A binder for this site has to satisfy the exposed backbone of a strand, cover hydrophobic side chains in the loops nearby, and accommodate charged residues, all with one small surface. The target is a STAS/SEC14 domain-containing protein from an unclassified Sphingomonas, and the binder is a three-helix minibinder of 67 residues. All structures and outcomes here are computed predictions, not measurements.

Target sequence: MDGELSVTFDLIGGAVQARGTGIWSPPQVKGYFEDWRHVVKAVHANGLAVSAFVDMGEGLAQSDEVAGIIATMTRNIYRPGDAVAMLVSNSLAKNQMRRTLDARYHEYFISRSAAQTWLKGRAVRGPAAPPAVPTARFGRGL

Starting binder: MSEEEILENIKRNADILATVFKRMSEKRQRELIENVEEQQEEAEENGEEKIAELFKKVIEEFKKMMQ

Co-folded model of the target and the binder:
């Protein structure tokens, strides 16, 4: 099984963009979602809501073991205002993700533009807290 | 969004990523750097020199963190 899980960051907009293809192994998923949990925590520590677009247009349904890992590792990490748009066209994969992920924070789309519009609408309604004074490596939070 | 707001966003979001970057696998670190390189190239294509320079600085710092 030779699936891929990748992540990118829109540094201008602050959105996480991820892509999933194929079938994933348990070690692959554990490593990926461990990093995801750290990113979510870091975003929250900076007073921001998570905004993520996940492209699973070529994604497949995963094993029950992998789905269980995803459910466990993403449980209780989100806060009000967080939004994850899932682009998924495969109905088996979509139904599995709906059973696996917290419905409060995830929404499912077959259109990239619909997903992006939904994310923008959520971000506008959520509080845009000013950044805390950071321990900055790259800049100033003022 | 003004250029200054864009620059401030890049700095803030890069600082957030920097807090977790070293914990990530080398594969994911490379994926993130490649993505920032794409954003830097897009800024250059758009004539956004200050933004492109900031992305280049971010890339350099993340590459140092891998070493």

At the start, binder helix 1 runs from the target's L11 and I12 loop to the target helix bearing H38, A42 and V43. Helix 2 follows the target strand from E4 to F9, and helices 1 and 3 flank F138 in the target's tail. Each step edits the parent, the best design so far, and is compared with it.

R23E+E31Q+K57E is expected to improve binding, and it becomes the parent. Binder position 23 stays against the target's H38. Q31 removes a negative charge near target E4, hydrogen-bonds to the backbone of target L5 and touches S6 beside it. E57 settles against target F138, which the lysine only grazed, and bonds to the backbone of the adjacent G139. Binder D15 also gains a salt bridge to target R137. The edits arrive together, so none can claim the gain.

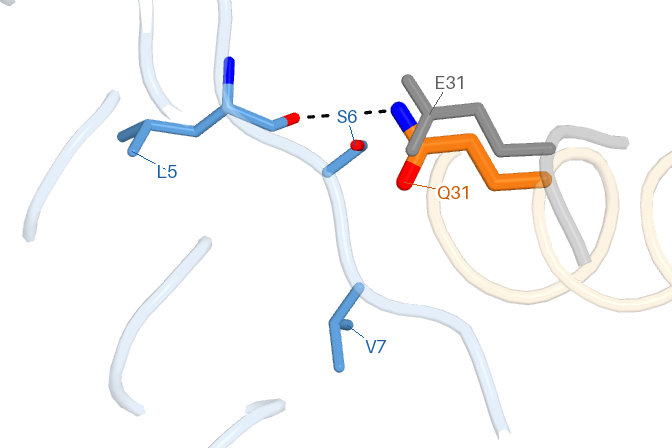
E31Q is shown with the old side chain in gray, the new one in orange, and target L5, S6 and V7 in blue. Dashes in these pictures mark polar contacts in a single prediction; the text counts only contacts that most of the models share.

The mutant I10W+I16F+R28Q is classed, by prediction, as strongly affinity-reducing. The pose shifts. W10 keeps target L11 but loses I12, while F16 leaves target A42 and N46 for a patch including V16, V50 and S51. Q28 only skims target V7 and D35, giving up the arginine's salt bridge. Added bulk and lost charge are both plausible causes.

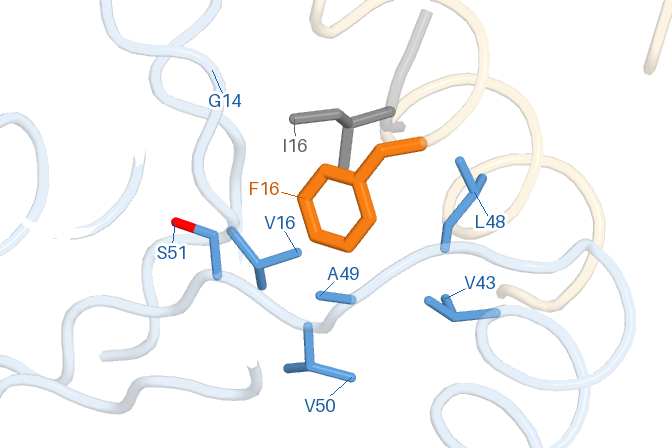
I16F is shown near target V16, V43, V50 and S51, with the old binder laid onto the new pose.

Variant N35S, set against the target, shows a predicted gain in affinity and is carried forward. The asparagine rested against target T8. Serine keeps that contact and adds a hydrogen bond to the backbone of target F9. A strand edge offers polar backbone groups at close range, and a short hydroxyl side chain seems well sized to meet them.

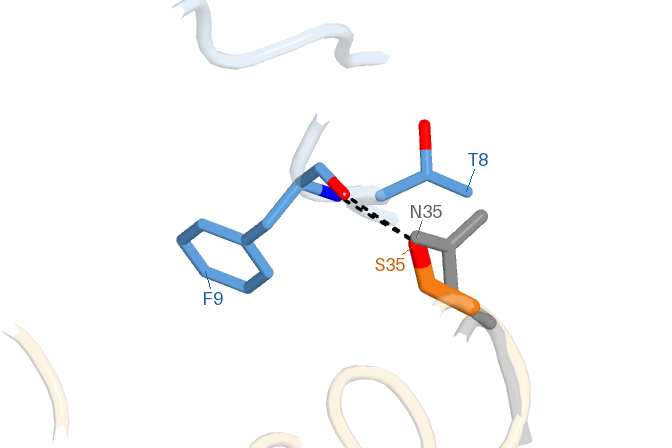
N35S is shown beside target T8 and F9.

If we introduce M24L, what we expect is steady binding. The methionine, in a binder loop, lightly brushes target D35 and V39, whereas leucine lies against target D35 and H38. A hydrocarbon probably gains little from these polar neighbours, and the parent stays.

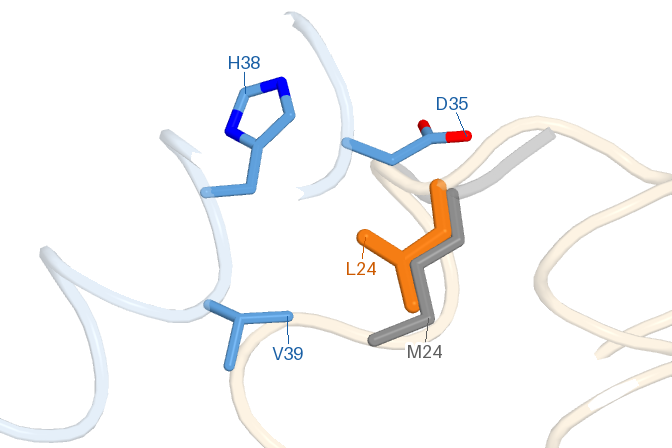
M24L is shown with target D35, H38 and V39.

Here K11T keeps predicted binding steady and is not retained. The lysine lay against target F138, but threonine finds no lasting partner. Binder D15 also loses its salt bridge to target R137, suggesting that these tail contacts contribute little.

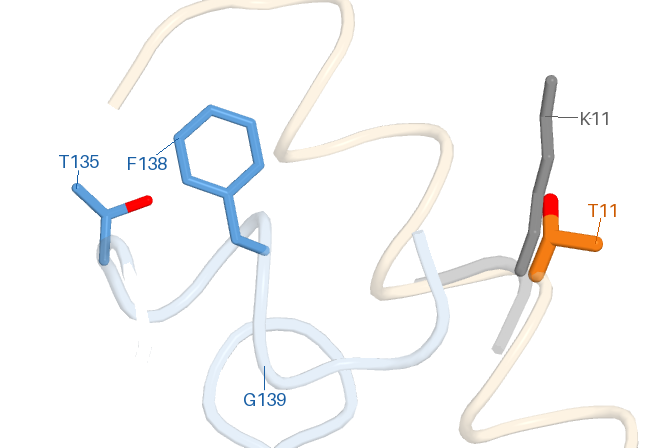
K11T is shown with target T135, F138 and G139.

S35T is expected to weaken binding greatly. Threonine still touches target T8, but the hydrogen bond to the target's F9 backbone disappears, as do those from binder Q39 to the backbone of target F9 and L11. Threonine is serine with an added methyl group, and that branch may hold the helix off the strand. The earlier asparagine, which branches farther out, allowed Q39 its bonds.

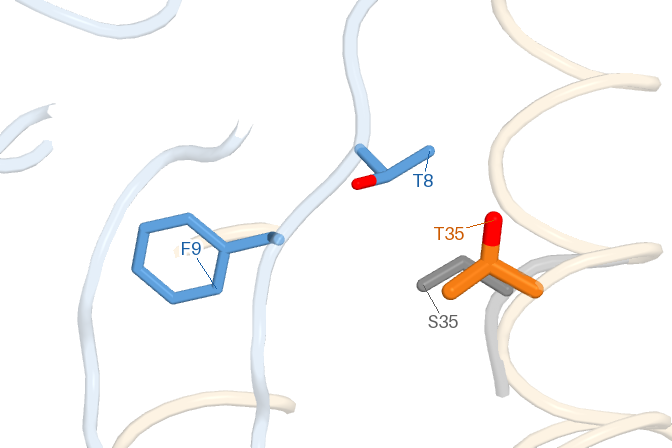
S35T is shown beside target T8 and F9.

For the mutant R12Y+I16R+T19A, the predicted class is strongly affinity-reducing. Binder I16 nestled among target A42, V43 and N46, whereas arginine reaches to target L48 and the A49 backbone. Y12 has no stable contact, A19 meets target N46, and binder V20 and E23 leave target H38. A long charged residue probably suits this largely nonpolar patch poorly, although its effect is not isolated.

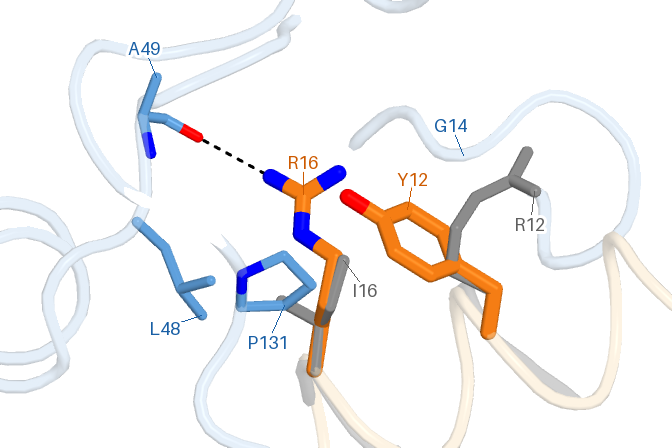
I16R and R12Y are shown with target G14, L48, A49 and P131, with the old binder laid onto the new pose.

Variant L7F, modelled against the target, gives essentially no change in affinity. The ring turns a glancing contact with target L142 into a fuller one. That residue ends the chain and may be too mobile to reward it, so the binder keeps L7.

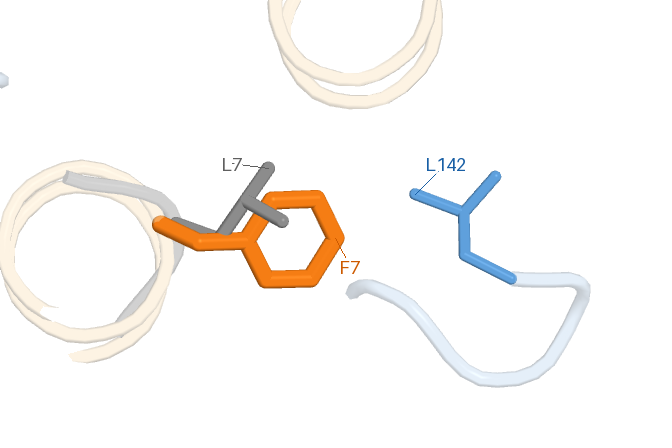
L7F is shown beside target L142.

If we introduce Q31E, the prediction is tighter binding, and this becomes the parent. The edit restores the starting glutamate, along with its like charge near target E4. It loses the bond to the target's L5 backbone but keeps the one that glutamine was by now making to the V7 backbone. Elsewhere, binder L17 gains target V39 and binder S35 closes against target F9, while the salt bridge to target R137 goes. Closer seating may outweigh the repulsion. Notice that an edit from a successful group, such as E31Q, need not be worth keeping.

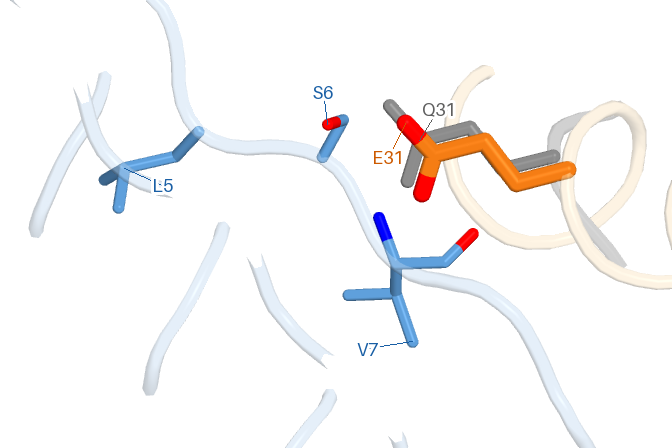
Q31E is shown along target L5, S6 and V7.

Here E61A leaves computed binding steady, and the parent stands. Alanine loses the glutamate's contact with target F138, and binder A14 and V58 let go of that ring too. Although much of the binder surrounds it, F138 appears to supply little of the predicted affinity.

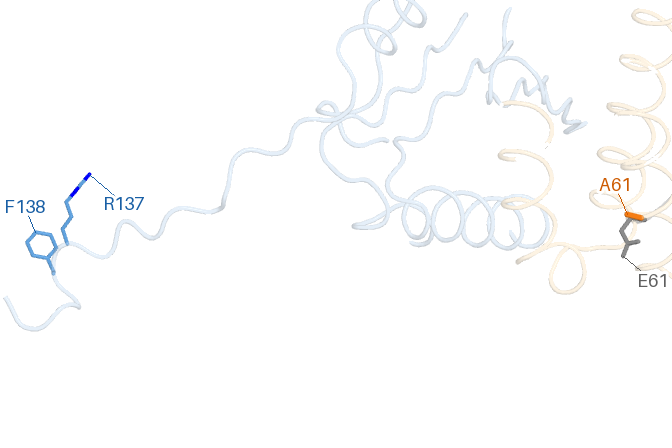
E61A is shown with target R137 and F138.

L17I is expected to weaken binding. Leucine spans target F9 on the strand and V39 on the helix, while isoleucine reaches only F9. Binder E31 and S35 also lose their close fit against target V7 and F9, and a restored salt bridge to target R137 does not compensate. These side chains are isomers, so shape is the likely cause.

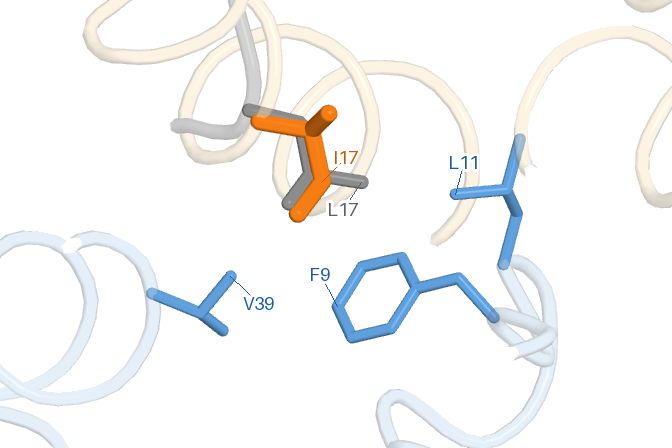
L17I is shown among target F9, L11 and V39.

The mutant R28N falls in the strongly affinity-reducing class, as predicted. Arginine lies across target V7, Y32 and D35, bonds to the L5 backbone and forms a salt bridge with D35. Asparagine retains only a contact with V7 and a hydrogen bond to D35, and binder E31 also loses its hold on target V7. This single edit suggests that arginine's reach and charge tie the binder to the target's strand and helix at once.

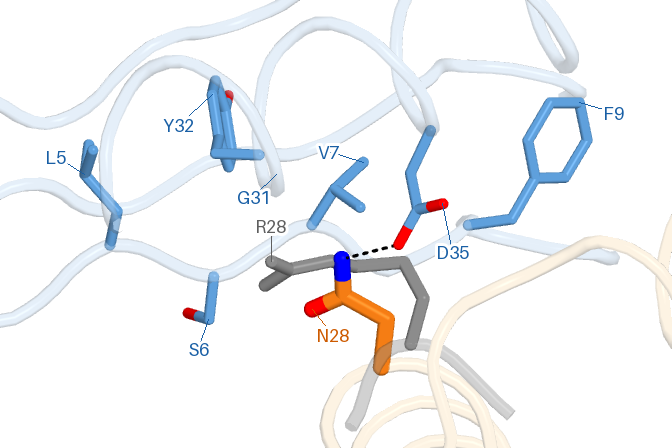
R28N is shown with target L5, V7, Y32 and D35.

Variant E23D, assessed against the target, yields no real change in predicted affinity. Both acids rest against target H38, so a shorter side chain seems acceptable. E23 stays.

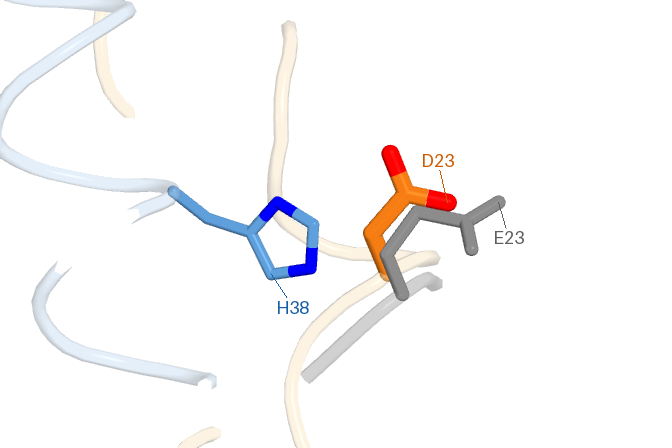
E23D is shown beside target H38.

If we introduce N13Y+A18L+R28T, we expect looser binding. Y13 trades a hydrogen bond to the target's L11 backbone for contacts with target F9, G14 and L48. L18 sits more fully against target R137 and F138. T28 hydrogen-bonds to target D35 but lacks the arginine's salt bridge and strand contacts. That loss probably matters, though the separate effects cannot be resolved.

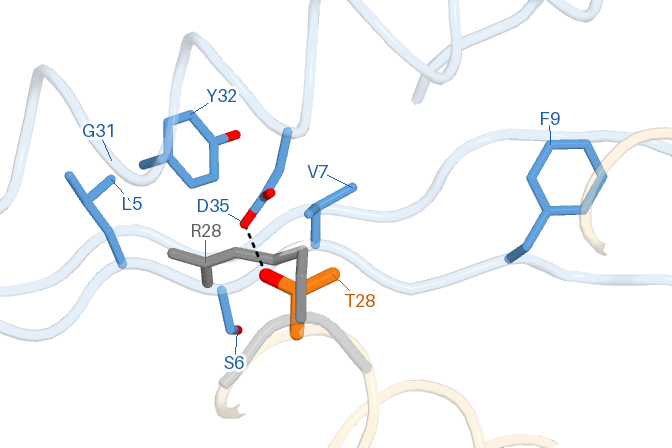
R28T is shown with target L5, V7, Y32 and D35.

Here E53A holds predicted binding level. Neither side chain has a persistent contact with the target, which fits the result, and the parent is unchanged.

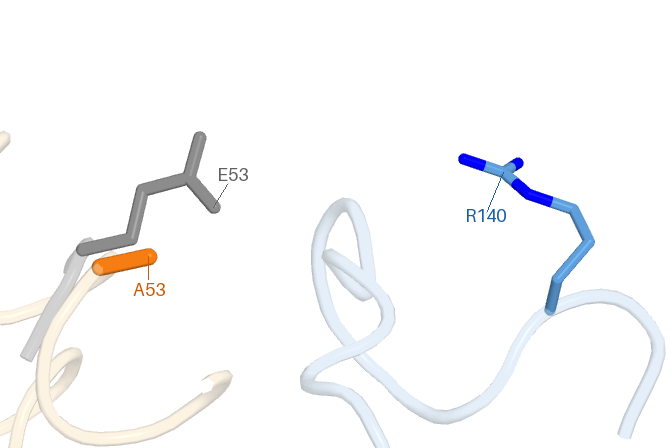
E53A is shown with target R140.

V58Y is expected to leave binding as it is. Valine touched target F138, but tyrosine finds no stable partner. Binder A14 and E61 also lose that ring, and binder I10 loses target L11. The tail again seems forgiving, and the edit is not kept.

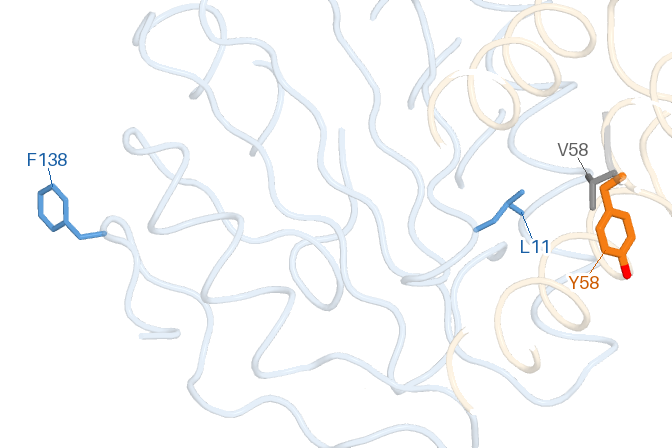
V58Y is shown with target L11 and F138.

The mutant K11R+N13Q+R28S is computed to be strongly affinity-reducing. R11 firms up contact with target F138 and G139 and bonds to the F138 backbone. Q13 still touches target L11 but loses the backbone hydrogen bond, and S28 contacts only target D35, without a salt bridge. A closer hold on the tail apparently cannot offset these losses.

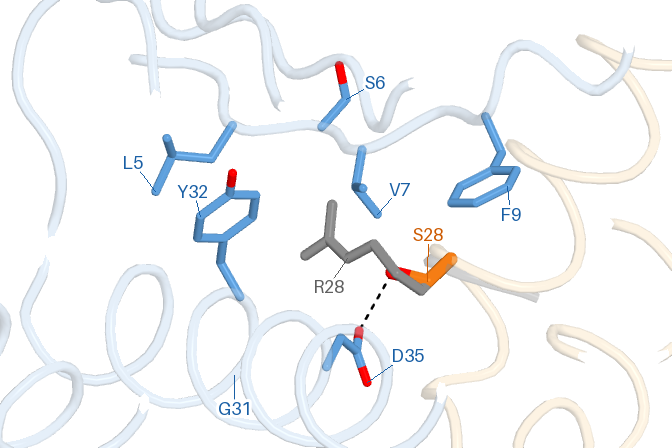
R28S is shown with target L5, V7, Y32 and D35.

The best design is the parent produced by Q31E. It differs from the start by R23E+N35S+K57E, is predicted to bind far better, and has a confidently modelled interface.

Final binder: MSEEEILENIKRNADILATVFKEMSEKRQRELIESVEEQQEEAEENGEEKIAELFKEVIEEFKKMMQ

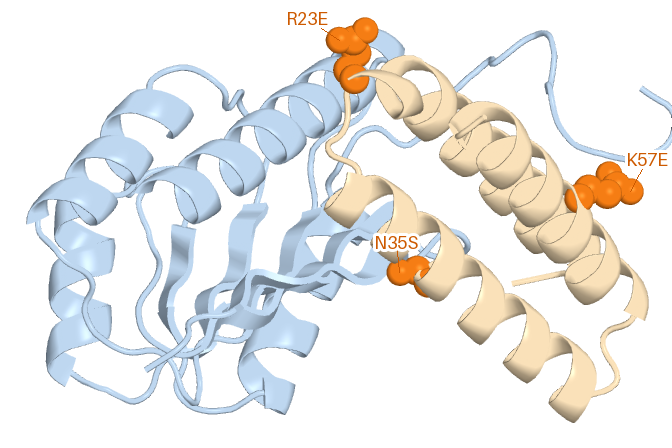
The final complex is shown with the target in pale blue, the binder in pale orange, and the side chains that differ from the start as orange spheres.

The predictions favor a binder seated closely against the target's strand and neighbouring helix. Single edits support arginine at binder position 28 to reach both the strand and target D35, serine at 35 to meet the target's F9 backbone, and leucine at 17 to span target F9 and V39. With S35 present, glutamate is preferred over glutamine at 31. Less direct evidence favors keeping the hydrogen bonds from binder N13 and Q39 to the target backbone, and moderately sized aliphatic residues at binder positions 10 and 16. The acids at 23 and 57 belong to the best design, but their individual value is unresolved.

The predictions argue against a shorter, neutral residue at 28 and against beta branching at 17 or 35. More tentatively, they disfavor bulk or charge at 16. Contacts with the target's tail, from R137 to L142, come and go with little predicted effect, and are not worth pursuing at the expense of the strand.